Notebook: substitutions in a nanobody against a bacterial DUF4258 domain-containing protein

The surface covered by this binder is a mixed one. Helices offer basic and acidic side chains, neighbouring strands add aromatic and aliphatic ones, and the loops around them carry both charges. The target is a DUF4258 domain-containing protein from Bacteria, and the binder is a nanobody. Changes in binding were predicted by scoring interfaces that a model had built; nothing was measured. Residues are numbered sequentially along each chain.

Target sequence: MKPTVDGERIRAAVRQGRLQWHQHALERCLERGISREEIVDVLVKGEIIEVYGQDKPYPSCLMLYVAREVLHVIAALDDDAGICHVITAYRPDLEHFEPGFRKRRK
Starting nanobody sequence: QVQLVQSGGGLVQAGGSLRLSCAASVRIDNNYELGWYRQAPGKQRELVADIPKHGITLYADSGKGRFTISRDNAKNTVYLQMNRLKPEDTAVYYCHAAHSFNSGVGAWGQGTQVTVSS

The two are predicted to dock like this:
């Protein structure tokens, strides 16, 4: 079985400076007032709440971290290169998620 | 490669509603980011609403509470429902679909004019 995304591999990539920011992610961060530092906190301190093992070219995951605000980050892991790719970030809401922001509403 | 064909739009009185449609030539699944943008005369194209890869529906402040982005996977179509339209919403509206890794093909619809008169 090929490795999927897990938190320790994401943290390792970040510690090694192997974090890739996609232009789309940077644009969304600016529009939503989410700093790069906040996203890094999600990658390092957050928990994976969903895994998308069939994503191409790399598997991805949804991560959650609660600090001043609750943030969701979608990240992909190029495990062979040890690179974590930041795909997007947003603030979840209770229209789409149950309290705690880990489980999607139907 | 991906082709997006838009429909809807037109002239409407302030306070009215329109629904824009955007049909894709290929299957659009959760691996795509979907969005609606608009461009008013003399302005840069701006995001109105999007659905990030595996994400939730998100809205720019200009349309928040009035606009709803949605998708119908069976029809391979993305919609923008616009309610309580204002003259300031007058613009050409474009749908956009892109796979996250810029292998890296984003596609734009042809654009549709929305004109809101007072």
């Amino acid at each position: 079985m090929k490795p999927t995304v897990d938190g320790e591999r994401i943290r390792a990539a970040v510690r090694q400076g192997r974090l890739q920011w996609h232009q789309h992610a940077l644009e969304r961060c600016l529009e939503r007032g989410i700093s790069r530092e906040e996203i890094v906190d999600v990658l390092v301190k957050g928990e994976i709440i969903e895994v998308y093992g069939q994503d191409k070219p790399y598997p991805s995951c949804l991560m959650l971290y609660v600090a001043r605000e609750v943030l969701h980050v979608i990240a992909a892991l190029d495990d062979d290169a040890g690179i974590c790719h930041v795909i997007t970030a947003y603030r979840p809401d209770l229209e789409h998620f149950e309290p705690g922001f880990r489980k999607r509403r139907k | 490669q991906v082709q997006l064909v838009q429909s809807g739009g037109g002239l409407v009185q302030a306070g009215g509603s329109l629904r824009l449609s955007c049909a894709a030539s290929v299957r659009i699944d959760n691996n795509y980011e979907l969005g609606w943008y608009r461009q008013a005369p003399g302005k840069q194209r701006e995001l109105v609403a999007d659905i990030p890869k595996h994400g939730i529906t998100l809205y720019a402040d200009s349309g928040k509470g009035r606009f709803t982005i949605s998708r119908d996977n069976a029809k391979n179509t993305v919609y923008l429902q616009m309610n309580r339209l204002k003259p300031e919403d007058t613009a050409v509206y474009y749908c956009h679909a892109a796979h996250s890794f810029n292998s890296g093909v984003g596609a734009w619809g042809q654009g549709t004019q929305v004109t809101v008169s007072s």

In the starting model, three stretches of the binder did most of the work. E33 in CDR1 and D50 in CDR2 faced the target's helix arginines, R28 and R32. K53 and H54 in CDR2 met the target's D55, while I56 lay against its Y90, H96 and F97. In CDR3, F101 sat among the target's H22, P57, Y58, A76, H85 and I87. Each mutant below was built on the current lead and compared with it.

1. The first mutant carried the substitutions G55K in CDR2 and F101I in CDR3, and its predicted binding was weaker than that of the starting design. I101 still touched the target's P57, Y58 and I87 but lost H22, A76 and H85. K55 gained a hydrogen bond from its backbone to R104, where G55 had made only slight contact. Isoleucine has no aromatic ring, which may have left this patch less well filled. The starting design stayed the lead.

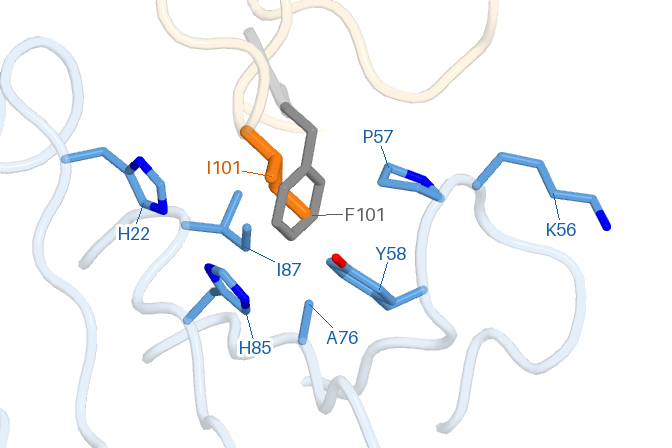
Close-up of F101I with target residues H22, P57, Y58, A76, H85 and I87; the old side chain is gray, the new one orange and the target blue. Throughout, dashed lines are the polar contacts of just the one model drawn; the text counts only contacts that most of the models share.

2. Next came H54F in CDR2 with F101L in CDR3. Predicted binding was again weaker. H54 had packed against the target's Y52 and D55, hydrogen-bonded to D55 and reached R104 through its backbone; F54 held no lasting contact. L101 kept P57, Y58, H85 and I87 but not H22 or A76. Phenylalanine cannot replace histidine's polar link to D55, a likely part of the loss, though the pair was not separated. The lead did not change.

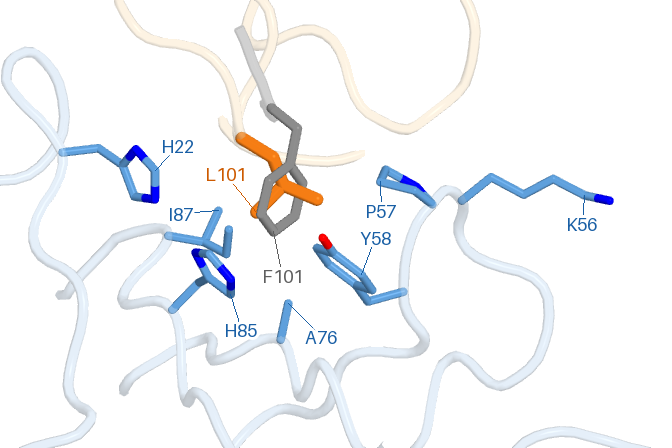
Close-up of F101L with target residues H22, P57, Y58, A76, H85 and I87.

3. This mutant combined P52L in CDR2 with F101Y in CDR3, and predicted binding was stronger. L52 packed on the target's Y90, whereas P52 had rested on T88. Y101 kept its contacts with P57, Y58, H85 and I87, and nearby A98 now touched H24. Tyrosine retains a large ring and adds a polar hydroxyl, which may suit this mixed patch, but the gain belongs to the pair. Both substitutions were carried forward in the new current lead.

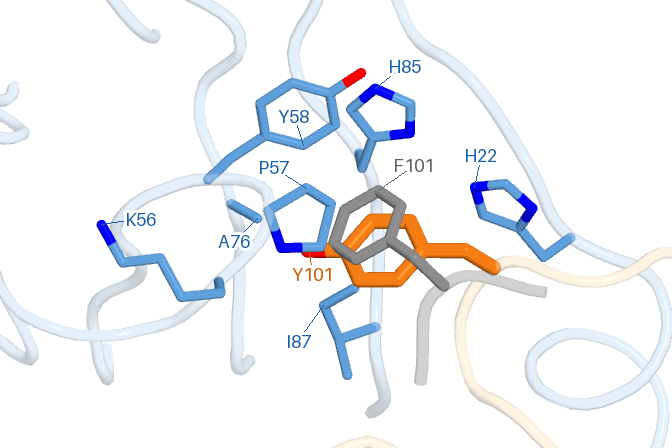
Close-up of F101Y with target residues H22, P57, Y58, A76, H85 and I87.

4. N31D in CDR1 and D50N in CDR2 were tried together on that lead; predicted binding was weaker. The side chain of N31 had hydrogen-bonded to the backbone of the target's K56, and D31 made only slight contact there. At position 50, a salt bridge with R32 became a hydrogen bond. Asparagine has no charge to set against the arginine, a plausible share of the cost. The lead was kept.

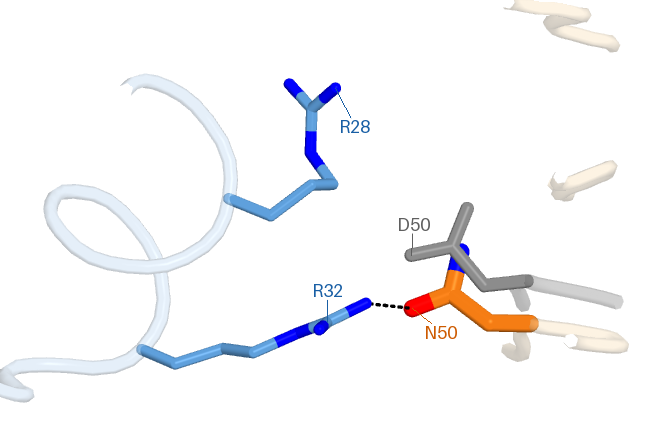
Close-up of D50N with target residues R28 and R32.

5. Two neighbours in CDR2 changed here, K53N and H54Q, and predicted binding was much weaker. K53 had formed a salt bridge with the target's D55 and packed on I74, while H54 had bonded to D55 and R104. Neither replacement kept a stable contact, and the whole binder shifted in the model. Both new side chains are uncharged, so the attraction between K53 and D55 was gone, which probably mattered. The lead stood.

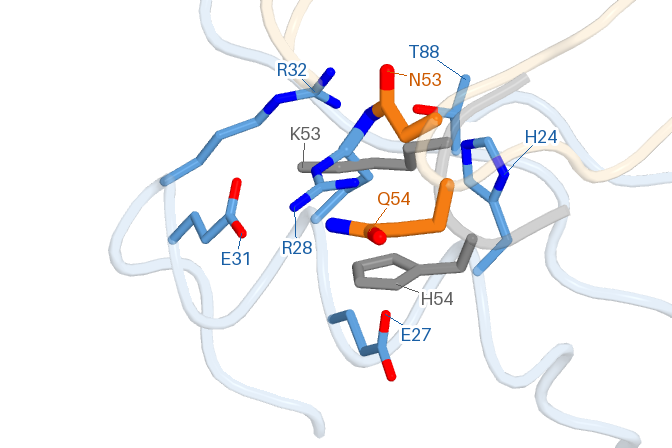
Close-up of H54Q and K53N, the old binder laid onto the new pose, with target residues including H24, R28, E31 and R32.

6. D50E in CDR2 was paired with Y101I in CDR3, giving weaker predicted binding. E50 preserved the salt bridge with the target's R32, so the loss of that contact cannot be the explanation. I101 packed on P57 and I87 but no longer on Y58 or H85, although its backbone gained a hydrogen bond to H22. The missing tyrosine ring is the likelier cause, without proof from this pair. Neither substitution was kept.

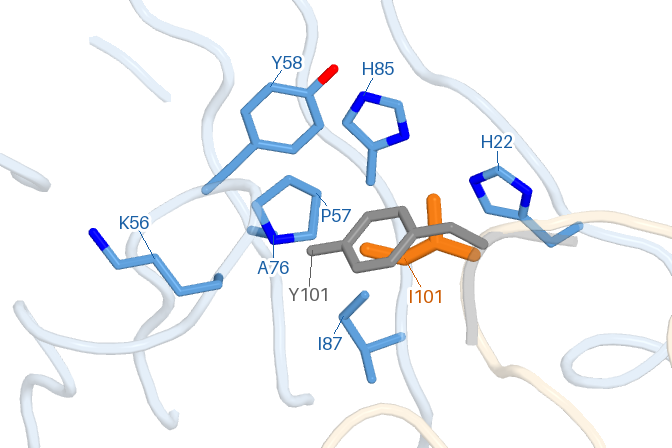
Close-up of Y101I with target residues H22, P57, Y58, A76, H85 and I87.

7. With N30Y in CDR1 and Y101E in CDR3, predicted binding was much weaker. N30 had hydrogen-bonded to the target's D55; Y30 found no stable partner. E101 still packed on P57, Y58 and I87, and its side chain bonded to the backbone of Y58. It also brought a negative charge close to the target's D55, and repulsion between the two may have outweighed those contacts. The lead remained in place.

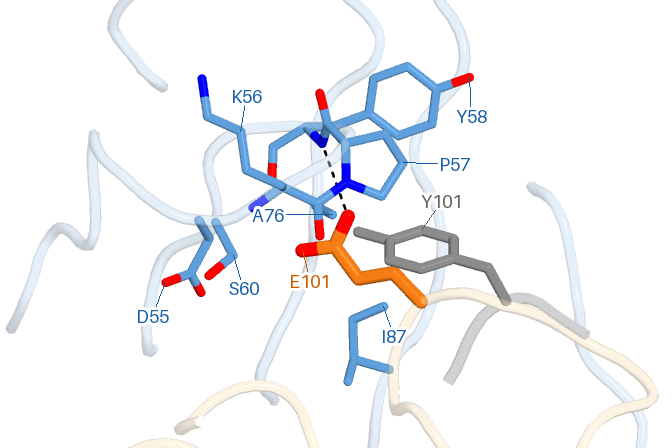
Close-up of Y101E with target residues D55, P57, Y58 and I87.

8. G55D in CDR2 and S103P in CDR3 followed, and predicted binding was stronger. P103 packed on the target's Q23, where S103 had made no stable contact. The binder's new D55 came only lightly against H96 and R104. Even so, a negative charge near R104 could be favourable, though the pair leaves each contribution open. Both substitutions joined P52L and F101Y in the current lead.

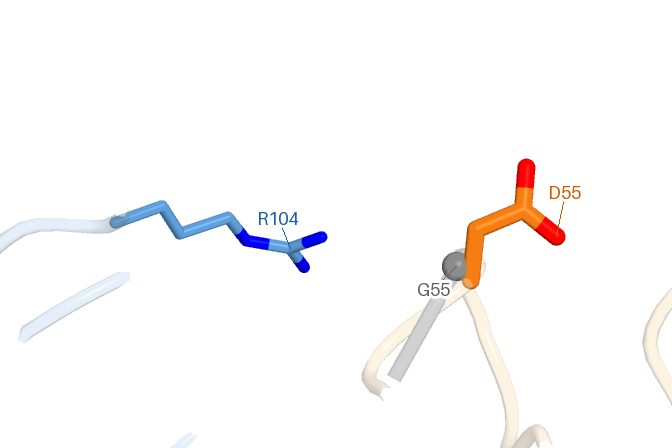
Close-up of G55D with target residue R104.

9. This mutant took the binder's new D55 to serine, D55S, together with Y101H in CDR3. Predicted binding was much weaker. S55 touched the same two target residues, H96 and R104, just as lightly, but without a charge. H101 kept only P57 and I87, losing H22, Y58 and H85, and several CDR1 contacts also disappeared. Histidine's ring is smaller than tyrosine's, which may explain the thinner packing. The lead was unchanged.

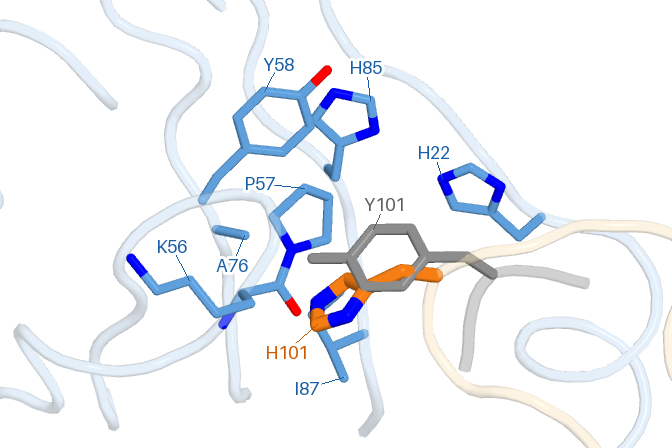
Close-up of Y101H with target residues H22, P57, Y58, A76, H85 and I87.

10. Y59R in CDR2 and S100Y in CDR3 left predicted binding about the same. R59 formed a salt bridge with the target's E95, which Y59 had merely brushed. Y100 packed on H24, I87 and T88, whereas S100 had reached only I87. Against this, I56 lost R104, A98 lost H24 and Y101 lost H85. The new contacts may simply have been offset by the lost ones. With no clear gain, the lead was retained.

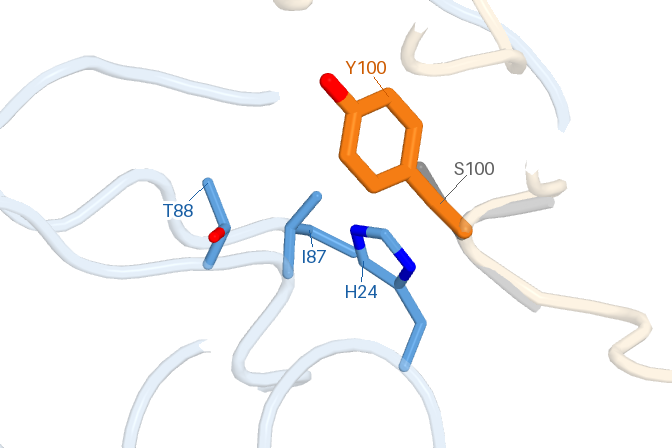
Close-up of S100Y with target residues H24, I87 and T88.

11. L52K in CDR2 was combined with A98P in CDR3, and predicted binding was much weaker. In the lead, L52 packed on the target's Y90 and A98 on H24. For this mutant the model gave no arrangement reliable enough to read contacts from, so they cannot explain the result. Lysine does put a charge where a greasy side chain had been, and proline stiffens the backbone; either could have contributed. The lead held.

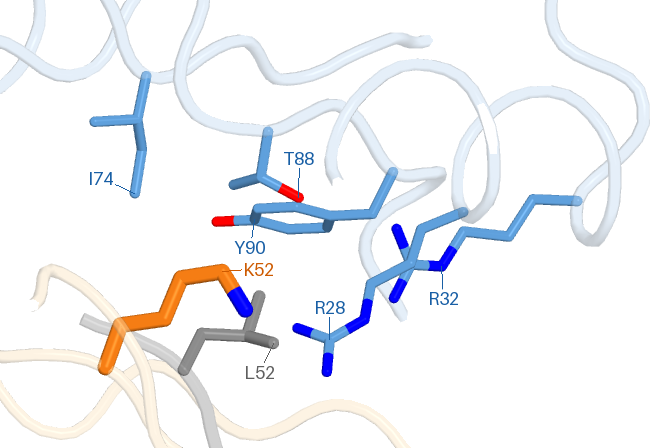
Close-up of L52K with target residues R28, R32, I74, T88 and Y90.

12. K53Q and H54M, both in CDR2, gave weaker predicted binding. Q53 packed on the target's I87 but lost the salt bridge with D55 and the contact with I74. M54 still packed on Y52 and D55, and its backbone kept the bond to R104; only the hydrogen bond to D55 was missing. Neither new side chain carries a charge to attract D55, a probable reason for the drop. The lead was not replaced.

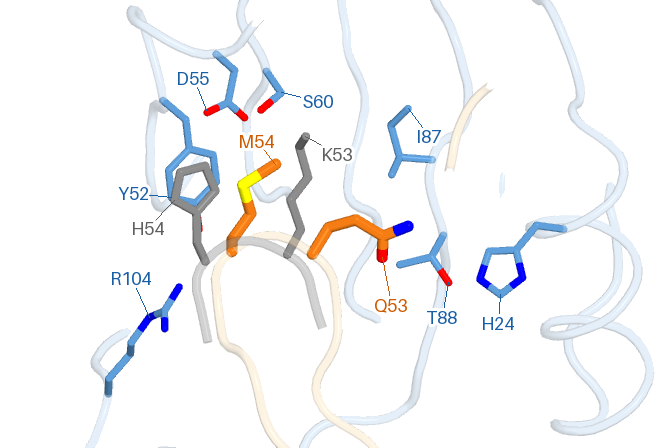
Close-up of H54M and K53Q with target residues including Y52, D55, I87 and R104.

13. E33Q in CDR1 and L58P in CDR2 also left predicted binding weaker. Q33 kept its hydrogen bond to the target's H24, and its side chain gained one to the backbone of I87, but the salt bridge between E33 and R32 was lost. P58 still packed on Y90 and added R32. Glutamine matches glutamate in size but not in charge, which may account for some of the loss. The lead carried on unaltered.

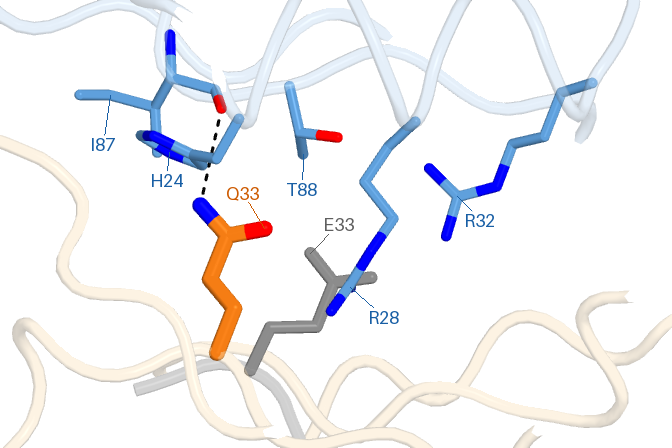
Close-up of E33Q with target residues H24, R28, R32, I87 and T88.

14. The same two positions received E33W and L58Y, and predicted binding was weaker. W33 packed on the target's H24 and T88 but could not form E33's salt bridge with R32. Y58 packed on R28 and R32 and hydrogen-bonded to R32, giving up Y90. The binder shifted, and D50 also lost its salt bridge with R32. Bulky tryptophan in place of a charged side chain is a likely source of trouble. The lead was kept as it was.

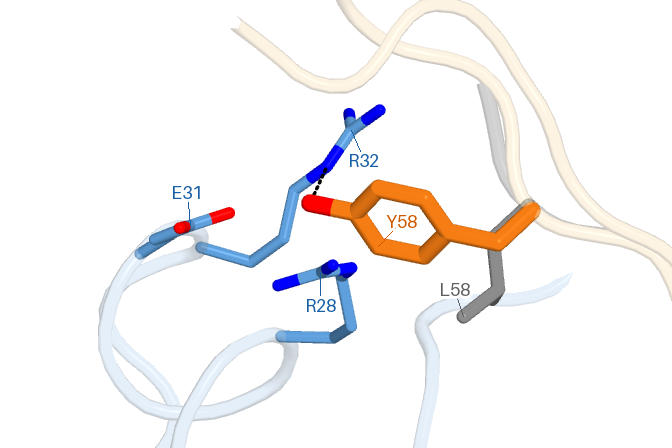
Close-up of L58Y, the old binder laid onto the new pose, with target residues R28, E31 and R32.

15. H54N and I56L, both in CDR2, made predicted binding much weaker. N54 hydrogen-bonded to the target's Y52 and kept the backbone bond to R104, but lost every contact with D55. L56 packed on Y90, H96 and F97, where I56 had met Y90 and R104. Leucine is as greasy as isoleucine, so the lost link to D55 looks the better explanation, though the contacts do not fully account for so large a drop. The lead survived.

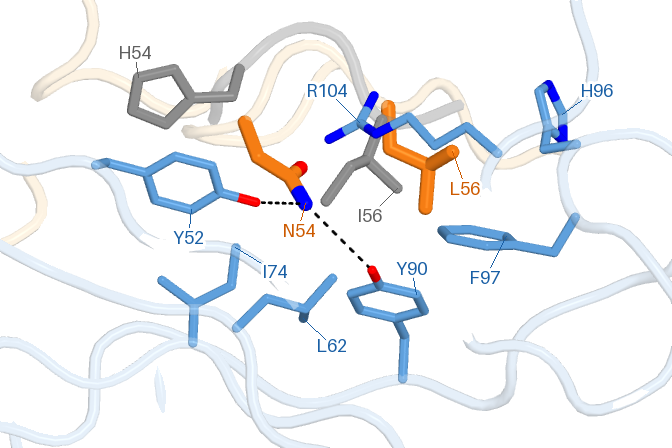
Close-up of H54N and I56L with target residues including Y52, I74, Y90, H96, F97 and R104.

16. Y59H in CDR2 and Y101I in CDR3 gave weaker predicted binding. H59, like Y59, made only slight contact, now with the target's E95 and H96. I101 packed on H22, P57 and I87, and its backbone bonded to H22, but Y58 and H85 were lost. P103 also let go of Q23. The absence of a ring at 101 is again a reasonable suspect. Neither substitution entered the lead.

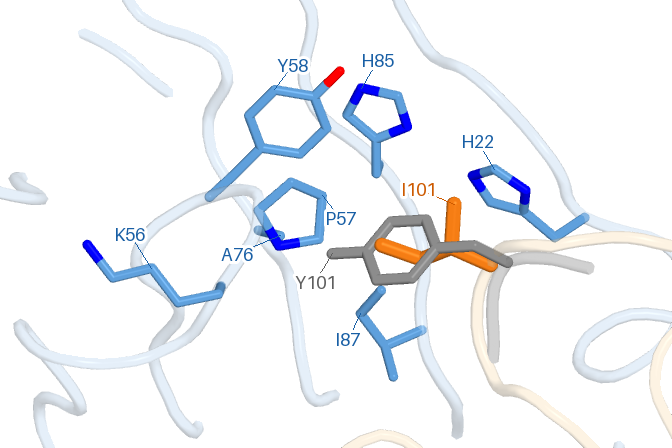
Close-up of Y101I with target residues H22, P57, Y58, A76, H85 and I87.

17. I56N and Y59F, both in CDR2, left predicted binding much weaker. N56 hydrogen-bonded to the target's Y90 and R104 and still packed on Y90. F59 packed on H96, a firmer contact than Y59 had made. The contacts therefore do not explain the loss; one possibility is that polar asparagine fits poorly where a greasy side chain had been. The lead was left unchanged.

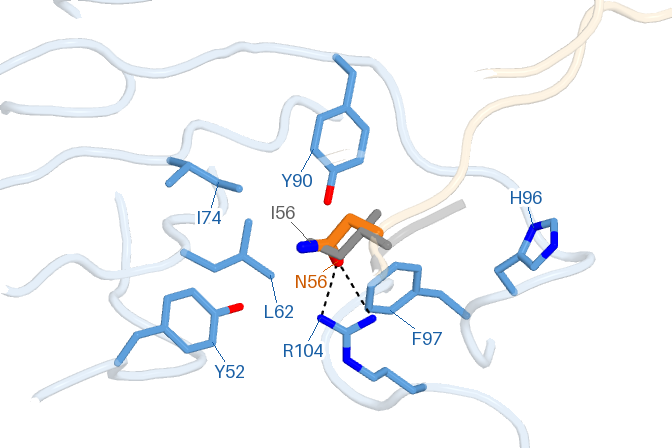
Close-up of I56N with target residues including Y52, Y90, H96, F97 and R104.

The overall best was the mutant from paragraph 8, which carries P52L, G55D, F101Y and S103P. Its predicted binding was far stronger than that of the starting design, and its modelled interface was confident.

Final nanobody sequence: QVQLVQSGGGLVQAGGSLRLSCAASVRIDNNYELGWYRQAPGKQRELVADILKHDITLYADSGKGRFTISRDNAKNTVYLQMNRLKPEDTAVYYCHAAHSYNPGVGAWGQGTQVTVSS

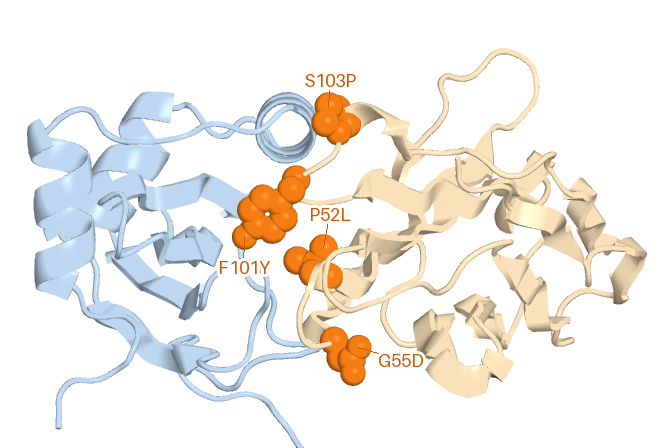
The whole final complex, target pale blue and binder pale orange, with the side chains that differ from the start shown as orange spheres.

What this target wants from a binder, as far as the predictions show, begins with the patch around its P57, Y58, H85 and I87. They favor tyrosine at binder position 101. Isoleucine, leucine, histidine and glutamate all appeared in weaker mutants, so a ring alone was not enough, and a negative charge near the target's D55 is best avoided. Every one of those tests included a second substitution.

The target's D55 calls for a positive and a polar partner. The predictions favor keeping K53 and H54: uncharged replacements at 53 and all four alternatives at 54 came with weaker binding, and each of the four lost the histidine's hydrogen bond to D55.

The helix arginines, R28 and R32, favor acidic side chains at 33 and 50. Glutamate at 50 kept its salt bridge yet appeared in a weaker mutant, so aspartate's shorter length may matter too. Near R104, aspartate at 55 came out ahead of glycine, lysine and serine, again only in paired tests.

Around Y90, the predictions favor greasy side chains: leucine at 52 and 58, and isoleucine at 56. Lysine at 52 and asparagine at 56 both featured in large losses. Proline at 103, against Q23, came with a gain, while proline at 98 came with a failure. Positions 59 and 100 seem more tolerant, since arginine and tyrosine there, tried together, changed little; histidine and phenylalanine at 59 appeared only in weaker pairs.